The target is a blue (type 1) copper domain-containing protein from Hyphomicrobiales, and the sequence used may be one domain of it.

Target sequence: MPVVEISQFKYNPPDLVIEVGDAVEWINRDASGHTATRIAAPTFDTGPLARNETSRAITFPSASDAAGFEYFCSPHPFMKGRIIVTLPGTNSASYSLSAATAHHEHLQSEE

Starting binder, a 75-residue minibinder: MDYKYDFKKSAKFFIAEYYEFKGADEEEVKEWEKQLELLKKFFKKASSRERIFLMLTIAFNEFLLEEYKEYKKAQ

In silico complex, binder last:
Amino acid sequence: MPVVEISQFKYNPPDLVIEVGDAVEWINRDASGHTATRIAAPTFDTGPLARNETSRAITFPSASDAAGFEYFCSPHPFMKGRIIVTLPGTNSASYSLSAATAHHEHLQSEE
Amino acid sequence: MDYKYDFKKSAKFFIAEYYEFKGADEEEVKEWEKQLELLKKFFKKASSRERIFLMLTIAFNEFLLEEYKEYKKAQ
Repeated sequence: MPVVEISQFKYNPPDLVIEVGDAVEWINRDASGHTATRIAAPTFDTGPLARNETSRAITFPSASDAAGFEYFCSPHPFMKGRIIVTLPGTNSASYSLSAATAHHEHLQSEE
Repeated sequence: MDYKYDFKKSAKFFIAEYYEFKGADEEEVKEWEKQLELLKKFFKKASSRERIFLMLTIAFNEFLLEEYKEYKKAQ
């Protein structure tokens, strides 16, 4: 399960790529309280996380576009993060690479 | 993403931090001071919209540090 760490008023990683159906947890390492909050659809909110508190798992049942699902810290809105949710196989380098490699090897045999 | 500032939710966070901060020891206060310097560095690189929110957060943290000094003098 991916975990986003909140430290030094930042989300780590700031951009997280997951697949449909994956869940995410946030853990706060700062003394200041933080949230991961999205007010646009699909909405979610961890609520306040005290130092060393881990959020409930938030599941992402639907794919995003390339911009992803942006979120922020409610009291500190300059803190921005993004969850990019891909369909299985659209972000799979091995599957896409296998199909693309067969085609690309033909086109890129010269290198 | 455009984010919307939730004044009421932010005020609740500020109030909770104030009470926790009054119980802080010197090492925790040093961490808060370090975080304040970090926020000022973010401010230098921030967009106009982000600078507004950073300015507010910086002001809250400066206020907390001043309140801590007054609280400790009163003990």

Nothing here was measured in a laboratory: the structures are computed, and each effect is called from a structure prediction model's own scoring of the interface.

## Round 1: Y3->F + L38->K

The starting binder serves as the first running best. My guess, from the model, is that Y3->F + L38->K weakens binding, so the starting binder stays in place. In it, Y3 sits in the N-terminal loop against the target's F72, P77 and K80, and its side chain hydrogen-bonds to the backbone of P77. L38, on helix 2, rests on the target's Q8. The variant has no reliably predicted pose, so its new contacts cannot be read. Either substitution could be responsible: phenylalanine lacks the hydroxyl of tyrosine, and lysine puts a charge where a greasy side chain sat.

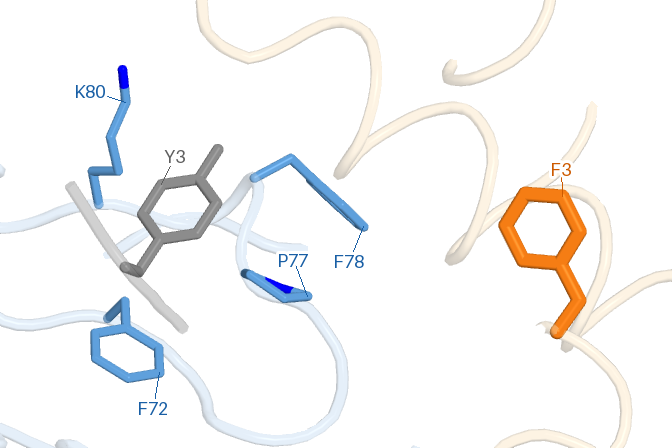
Y3->F in the binder's loop, with the old side chain in gray, the new one in orange and the target's F72, P77, F78 and K80 in blue. Dashes in these pictures mark polar contacts in a single prediction; the discussion ignores those that don't recur across predictions.

## Round 2: F13->V + E50->D

After F13->V + E50->D, the binder is predicted to hold on to the target more tightly than the running best does, and the pair is carried forward. F13, on helix 1, lies against the target's G33, T35, P48 and P75; the smaller V13 keeps all of these except T35. On helix 3, E50 touches F78 and forms a salt bridge with K80, and D50 does the same with a shorter side chain. The contacts do not explain the gain. They show only that both sites accept a smaller residue of the same character.

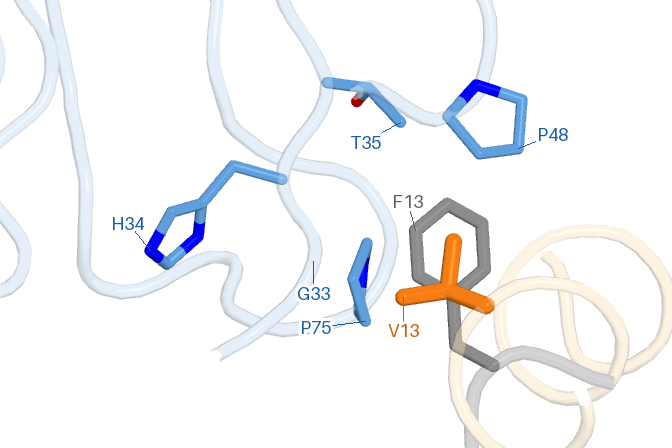
F13->V on helix 1 of the binder, shown with the target's G33, H34, T35, P48 and P75.

## Round 3: E31->D + Q35->E

Probably, E31->D + Q35->E leaves the binder binding the target more tightly, and both substitutions are kept. They lie on helix 2. D31 preserves the salt bridge that E31 makes with the target's R51. Q35 touches F9 and hydrogen-bonds to S32. E35 keeps both contacts, reaches D30 and A31, and adds side-chain hydrogen bonds to the backbone of A31 and S32. It also brings a negative charge close to the target's D30. The likely inference is that the added hydrogen bonds outweigh this repulsion. Elsewhere, the binder's F53 gains contact with F78.

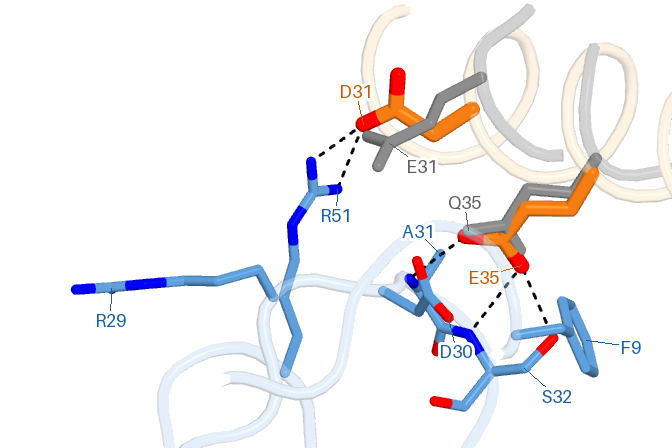
Q35->E and E31->D on helix 2 of the binder, facing the target's F9, R29, D30, A31, S32 and R51.

## Round 4: M1->N + D50->F

Record for M1->N + D50->F. Predicted outcome: a large loss of affinity, and the running best is unchanged. At the N-terminus, neither M1 nor N1 has a steady contact with the target in this comparison. On helix 3, F50 still touches the target's F78 and adds P77, but the salt bridge from D50 to K80 is gone. The binder's F42 also loses K10, and F53 loses F78. A reasonable inference is that an aromatic ring cannot replace the negative charge facing K80, although the two substitutions were not separated.

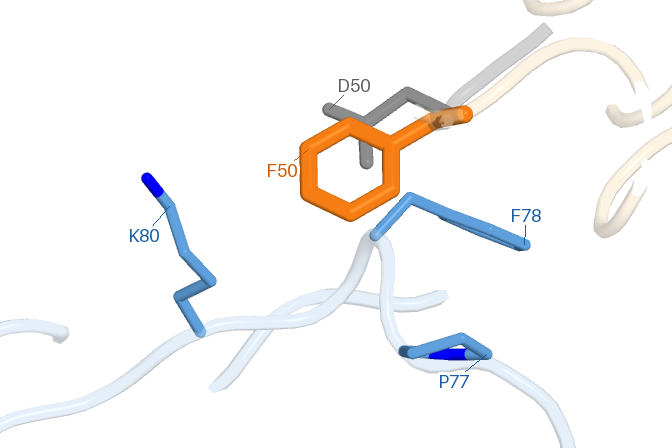
D50->F on helix 3 of the binder, with the target's P77, F78 and K80.

## Round 5: E35->K + L54->S

If E35->K + L54->S is tested, it should come out far behind the running best, which therefore stands. E35 holds the helix 2 hydrogen bonds to the target's A31 and S32 and also touches F9 and D30. L54, on helix 3, rests on F78. The model settles on no reliable pose for the variant. Lysine reverses the charge at position 35, and serine is small and polar where leucine met an aromatic ring. Either change, or both, may account for the loss.

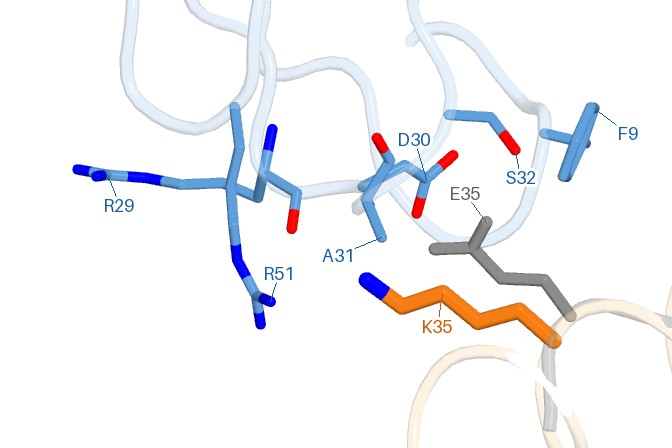
E35->K on helix 2 of the binder, laid onto the earlier pose beside the target's F9, R29, D30, A31, S32 and R51.

## Round 6: K4->E + E17->Y

Introduced into the binder, K4->E + E17->Y gives a predicted affinity that is compromised, and the running best is retained. K4, in the loop, only grazes the target's I39, and E4 has no steady contact. On helix 1, E17 touches S32 and its side chain hydrogen-bonds to the backbone of G33. Y17 touches G33 but loses both of those interactions. The binder's V13 also comes away from G33, and F53 from F78. The bulk of tyrosine probably disturbs a site that suits a compact acid, but K4->E may contribute.

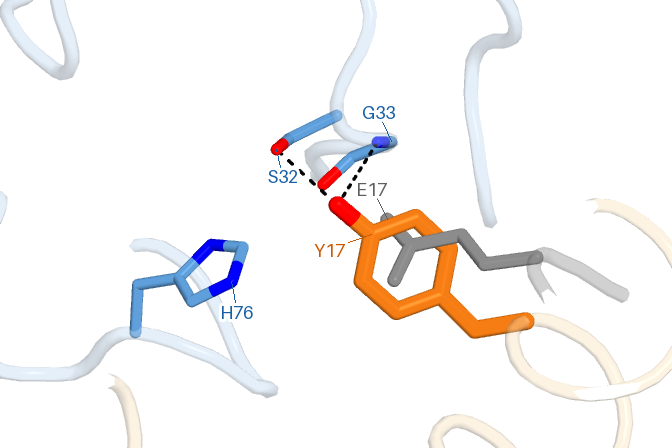
E17->Y on helix 1 of the binder, near the target's S32, G33 and H76.

## Round 7: K4->E + L39->Y

My guess, again from the model, is that K4->E + L39->Y weakens binding by a large margin, so nothing is carried forward. K4 has only its marginal contact with the target's I39 to lose. The binder's L39, on helix 2, fits between two aromatic residues of the target, F9 and F78. No dependable pose is predicted for the variant. Tyrosine is larger and more polar than leucine and may not fit there. K4->E came with a smaller setback in round 6, which points towards L39->Y without proving it.

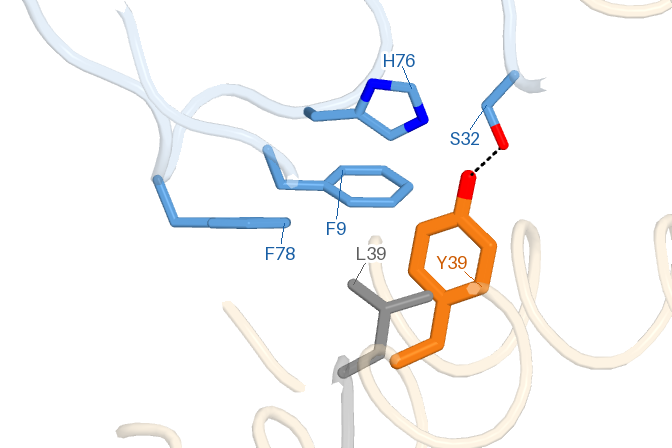
L39->Y on helix 2 of the binder, with the target's F9, S32, H76 and F78.

## Round 8: D2->L + L39->Y

After D2->L + L39->Y, the binder is predicted to hold on to the target far more loosely than the running best does, and the running best remains. D2, in the loop, makes only slight contact with the target's I39 and A40. L39 again gives up its place against F9 and F78, and again no reliable pose emerges. Since L39->Y now accompanies a large loss with two different partners, the size and polarity of tyrosine are the likelier problem, though it was never tried alone.

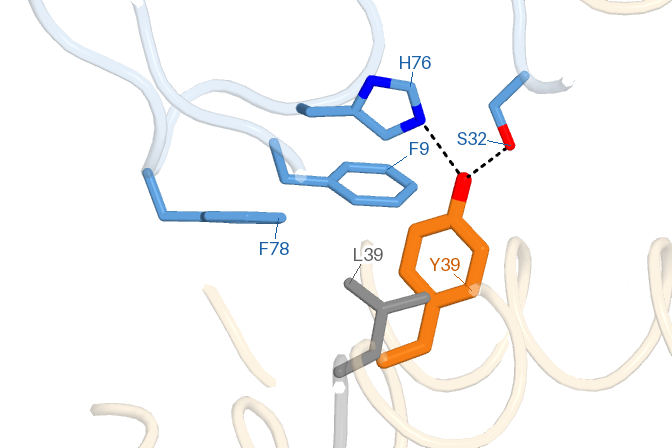
L39->Y on helix 2 of the binder, paired this time with D2->L and shown with the target's F9, S32, H76 and F78.

## Round 9: F42->Q + F53->L

Probably, F42->Q + F53->L leaves the binder binding the target much less tightly, and neither substitution is kept. F42, on helix 2, lies on the target's K10; Q42 gives this up for faint contact with Q8, F9 and F78. F53, on helix 3, touches P77 and F78, and L53 keeps only P77. Both positions lose an aromatic ring, and with it a broad contact surface, which is the plausible reason. The round cannot say which loss matters more.

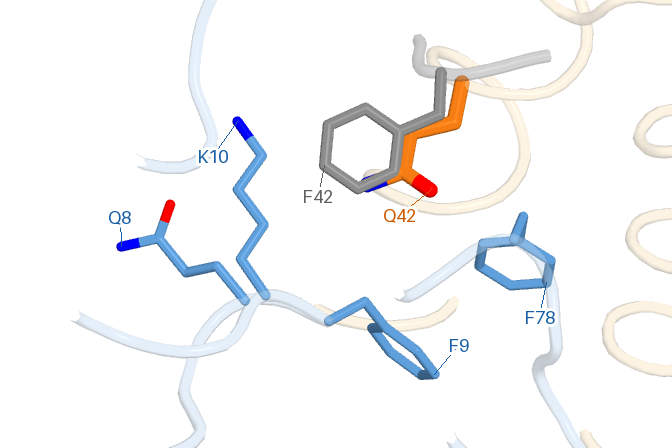
F42->Q on helix 2 of the binder, with the target's Q8, F9, K10 and F78.

## Round 10: E17->D + L54->I

Record for E17->D + L54->I. Predicted outcome: a gain of affinity, and both substitutions enter the running best. On helix 1, D17 keeps the contact with the target's S32 and the side-chain hydrogen bond to the backbone of G33. On helix 3, I54 rests on F78 as L54 did. The listed contacts are the same before and after, so they do not explain the improvement. Both substitutions are conservative, one acid for another and one greasy side chain for another.

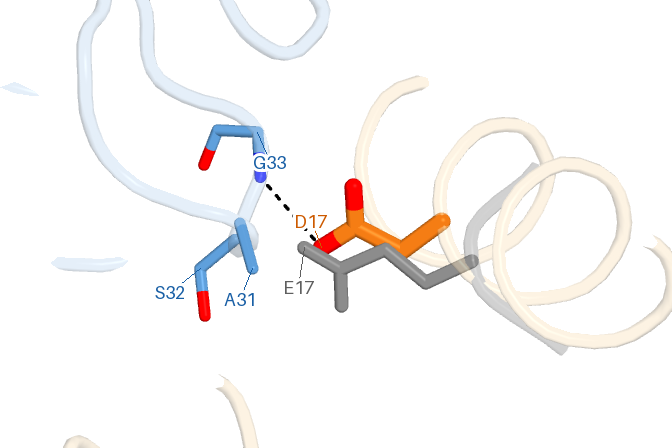
E17->D on helix 1 of the binder, beside the target's A31, S32 and G33.

## Round 11: Y5->D + T57->R

If Y5->D + T57->R is tested, it should come out far behind the running best, which is left as it was. Y5, in the loop, lies on the target's P75 and P77. T57, on helix 3, touches F9 and H76. The variant has no trustworthy pose. Both substitutions bring a charge to a spot where an uncharged side chain met prolines or aromatic rings, and this is the likely difficulty. Their separate shares are unknown.

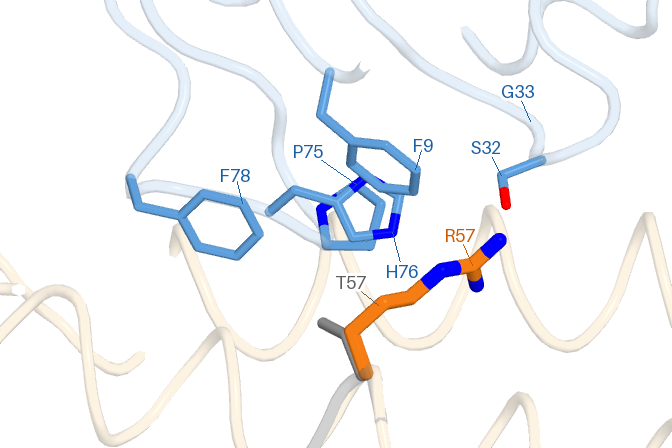
T57->R on helix 3 of the binder, laid onto the earlier pose with the target's F9, S32, G33, P75, H76 and F78.

## Round 12: M1->G + F14->V

Introduced into the binder, M1->G + F14->V gives a predicted affinity that is compromised, and the running best holds. M1 now lies over the target's E70, Y71, F72 and K80, while G1 has no steady contact. On helix 1, F14 rests on P75, and V14 does not. The binder's Y5 loses P75 as well. The simplest inference is size: glycine has no side chain to offer, and valine is much smaller than phenylalanine.

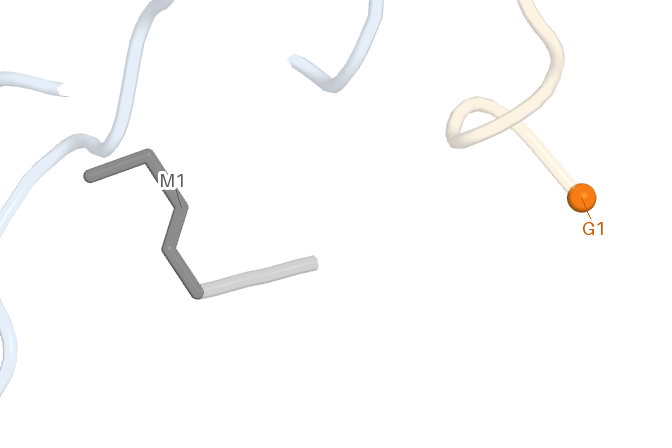
M1->G at the start of the binder, where no target residue is close enough to be drawn.

## Round 13: Y3->F + T57->M

My guess, on the model's evidence, is that Y3->F + T57->M weakens binding strongly, and the running best is not replaced. F3 keeps the target's F72 and P77 and gains I39, but loses K80. On helix 3, M57 still touches H76 but no longer F9, and the binder's F53 loses F78. Y3->F also accompanied the loss in round 1, with a different partner. The missing tyrosine hydroxyl is therefore a fair suspect, though T57->M may share the blame.

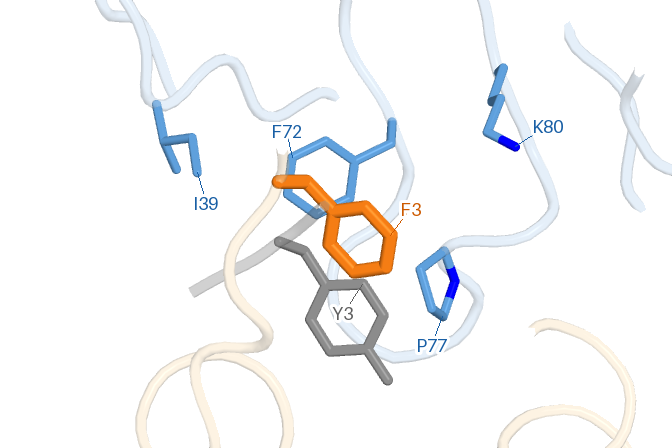
Y3->F in the binder's loop, with the target's I39, F72, P77 and K80.

## Round 14: K9->L + I54->M

After K9->L + I54->M, the binder is predicted to hold on to the target about as tightly as the running best does, so the pair is not carried forward. K9, on helix 1, forms a salt bridge with the target's D45; L9 makes only slight contact with T37, I39, D45 and S74. M54 stays on F78. Elsewhere, A16 gains P48, L38 gains F9 and L39 gains H76, while Y3 loses P77, Y5 loses P75 and D17 loses S32. These gains and losses probably offset one another.

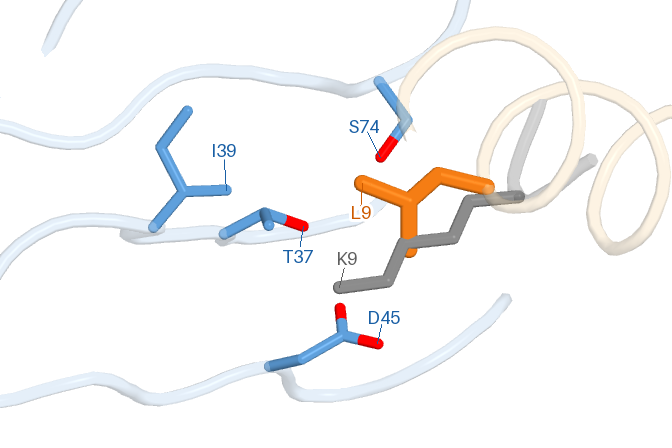
K9->L on helix 1 of the binder, with the target's T37, I39, D45 and S74.

## Round 15: S10->T + E20->Y

Probably, S10->T + E20->Y leaves the binder binding the target less tightly, and the running best stays. Both positions are on helix 1. S10 touches the target's P75 and hydrogen-bonds through its side chain to the backbone of S74; T10 keeps only P75. E20 rests on A50, whereas Y20 moves to R51. The binder's F14 also loses P75. The bulk of tyrosine may disturb this face of the helix, but the pair leaves the cause open.

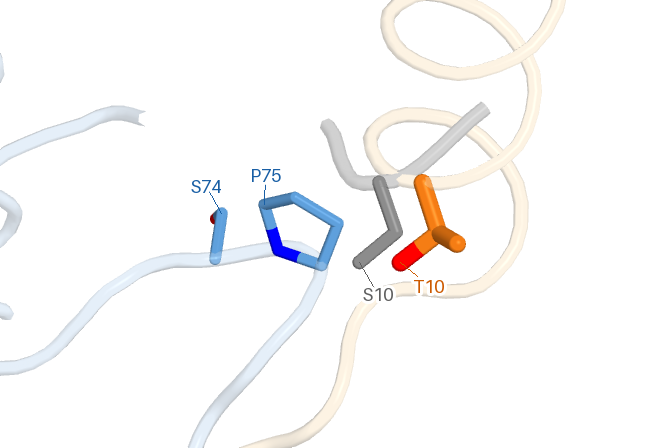
S10->T on helix 1 of the binder, beside the target's S74 and P75.

## Round 16: S10->A + F42->Y

Record for S10->A + F42->Y. Predicted outcome: a gain of affinity, and both substitutions are adopted. A10 keeps the target's P75 but gives up the hydrogen bond to S74. On helix 2, Y42 stays against F9 and K10, and its side chain gains a hydrogen bond to the backbone of Q8. That new bond, made without losing the aromatic ring, plausibly pays for the one lost at position 10. The loss at S74 is thus tolerable here, and is unlikely by itself to explain round 15.

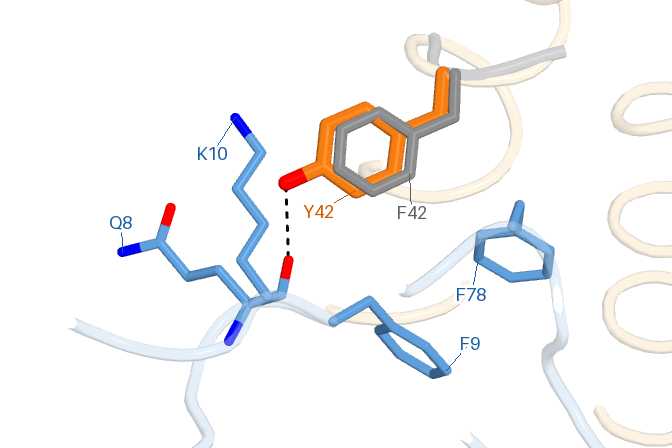
F42->Y on helix 2 of the binder, with the target's Q8, F9, K10 and F78.

## The final binder

The binder from round 16 is the overall best, and it is predicted to be far better than the starting design, with a confidently modelled interface.

Final binder sequence: MDYKYDFKKAAKVFIADYYEFKGADEEEVKDWEKELELLKKYFKKASSRDRIFIMLTIAFNEFLLEEYKEYKKAQ

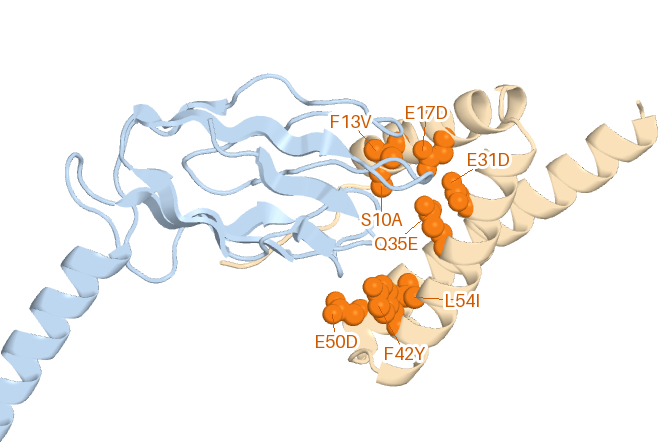
The whole final complex, with the target in pale blue, the binder in pale orange and the side chains that differ from the start as orange spheres.

## What this target wants from a binder

The predictions favor a binder that sets greasy and aromatic side chains against the target's F9, F78, P75 and P77, with acids placed at a few polar points around them. On helix 2, position 39 favors leucine between F9 and F78; tyrosine there accompanies a large loss twice. Position 42 favors an aromatic ring, and tyrosine adds a hydrogen bond to Q8. On helix 3, position 54 favors a greasy side chain on F78: isoleucine is in the final binder, methionine appears in a neutral pair and serine in a poor one. F53 is best left aromatic, and T57 small and uncharged.

Acids are favored at position 50, facing K80, at 31, facing R51, and at 17, by S32 and G33. At position 35, glutamate suits the hydrogen bonds to A31 and S32 despite the nearby D30. Not every polar contact is essential, since the K9 salt bridge and the S10 hydrogen bond can each be lost in a pair that holds level or gains.

In the loop, the predictions favor keeping Y3 and Y5, and a side chain at position 1 that can reach the target. What they advise against is charge at the greasy contacts, bulk at position 17, and trimming the aromatic residues at 14, 42 and 53. Because every round joined two substitutions, these remain leanings for single positions, not isolated effects.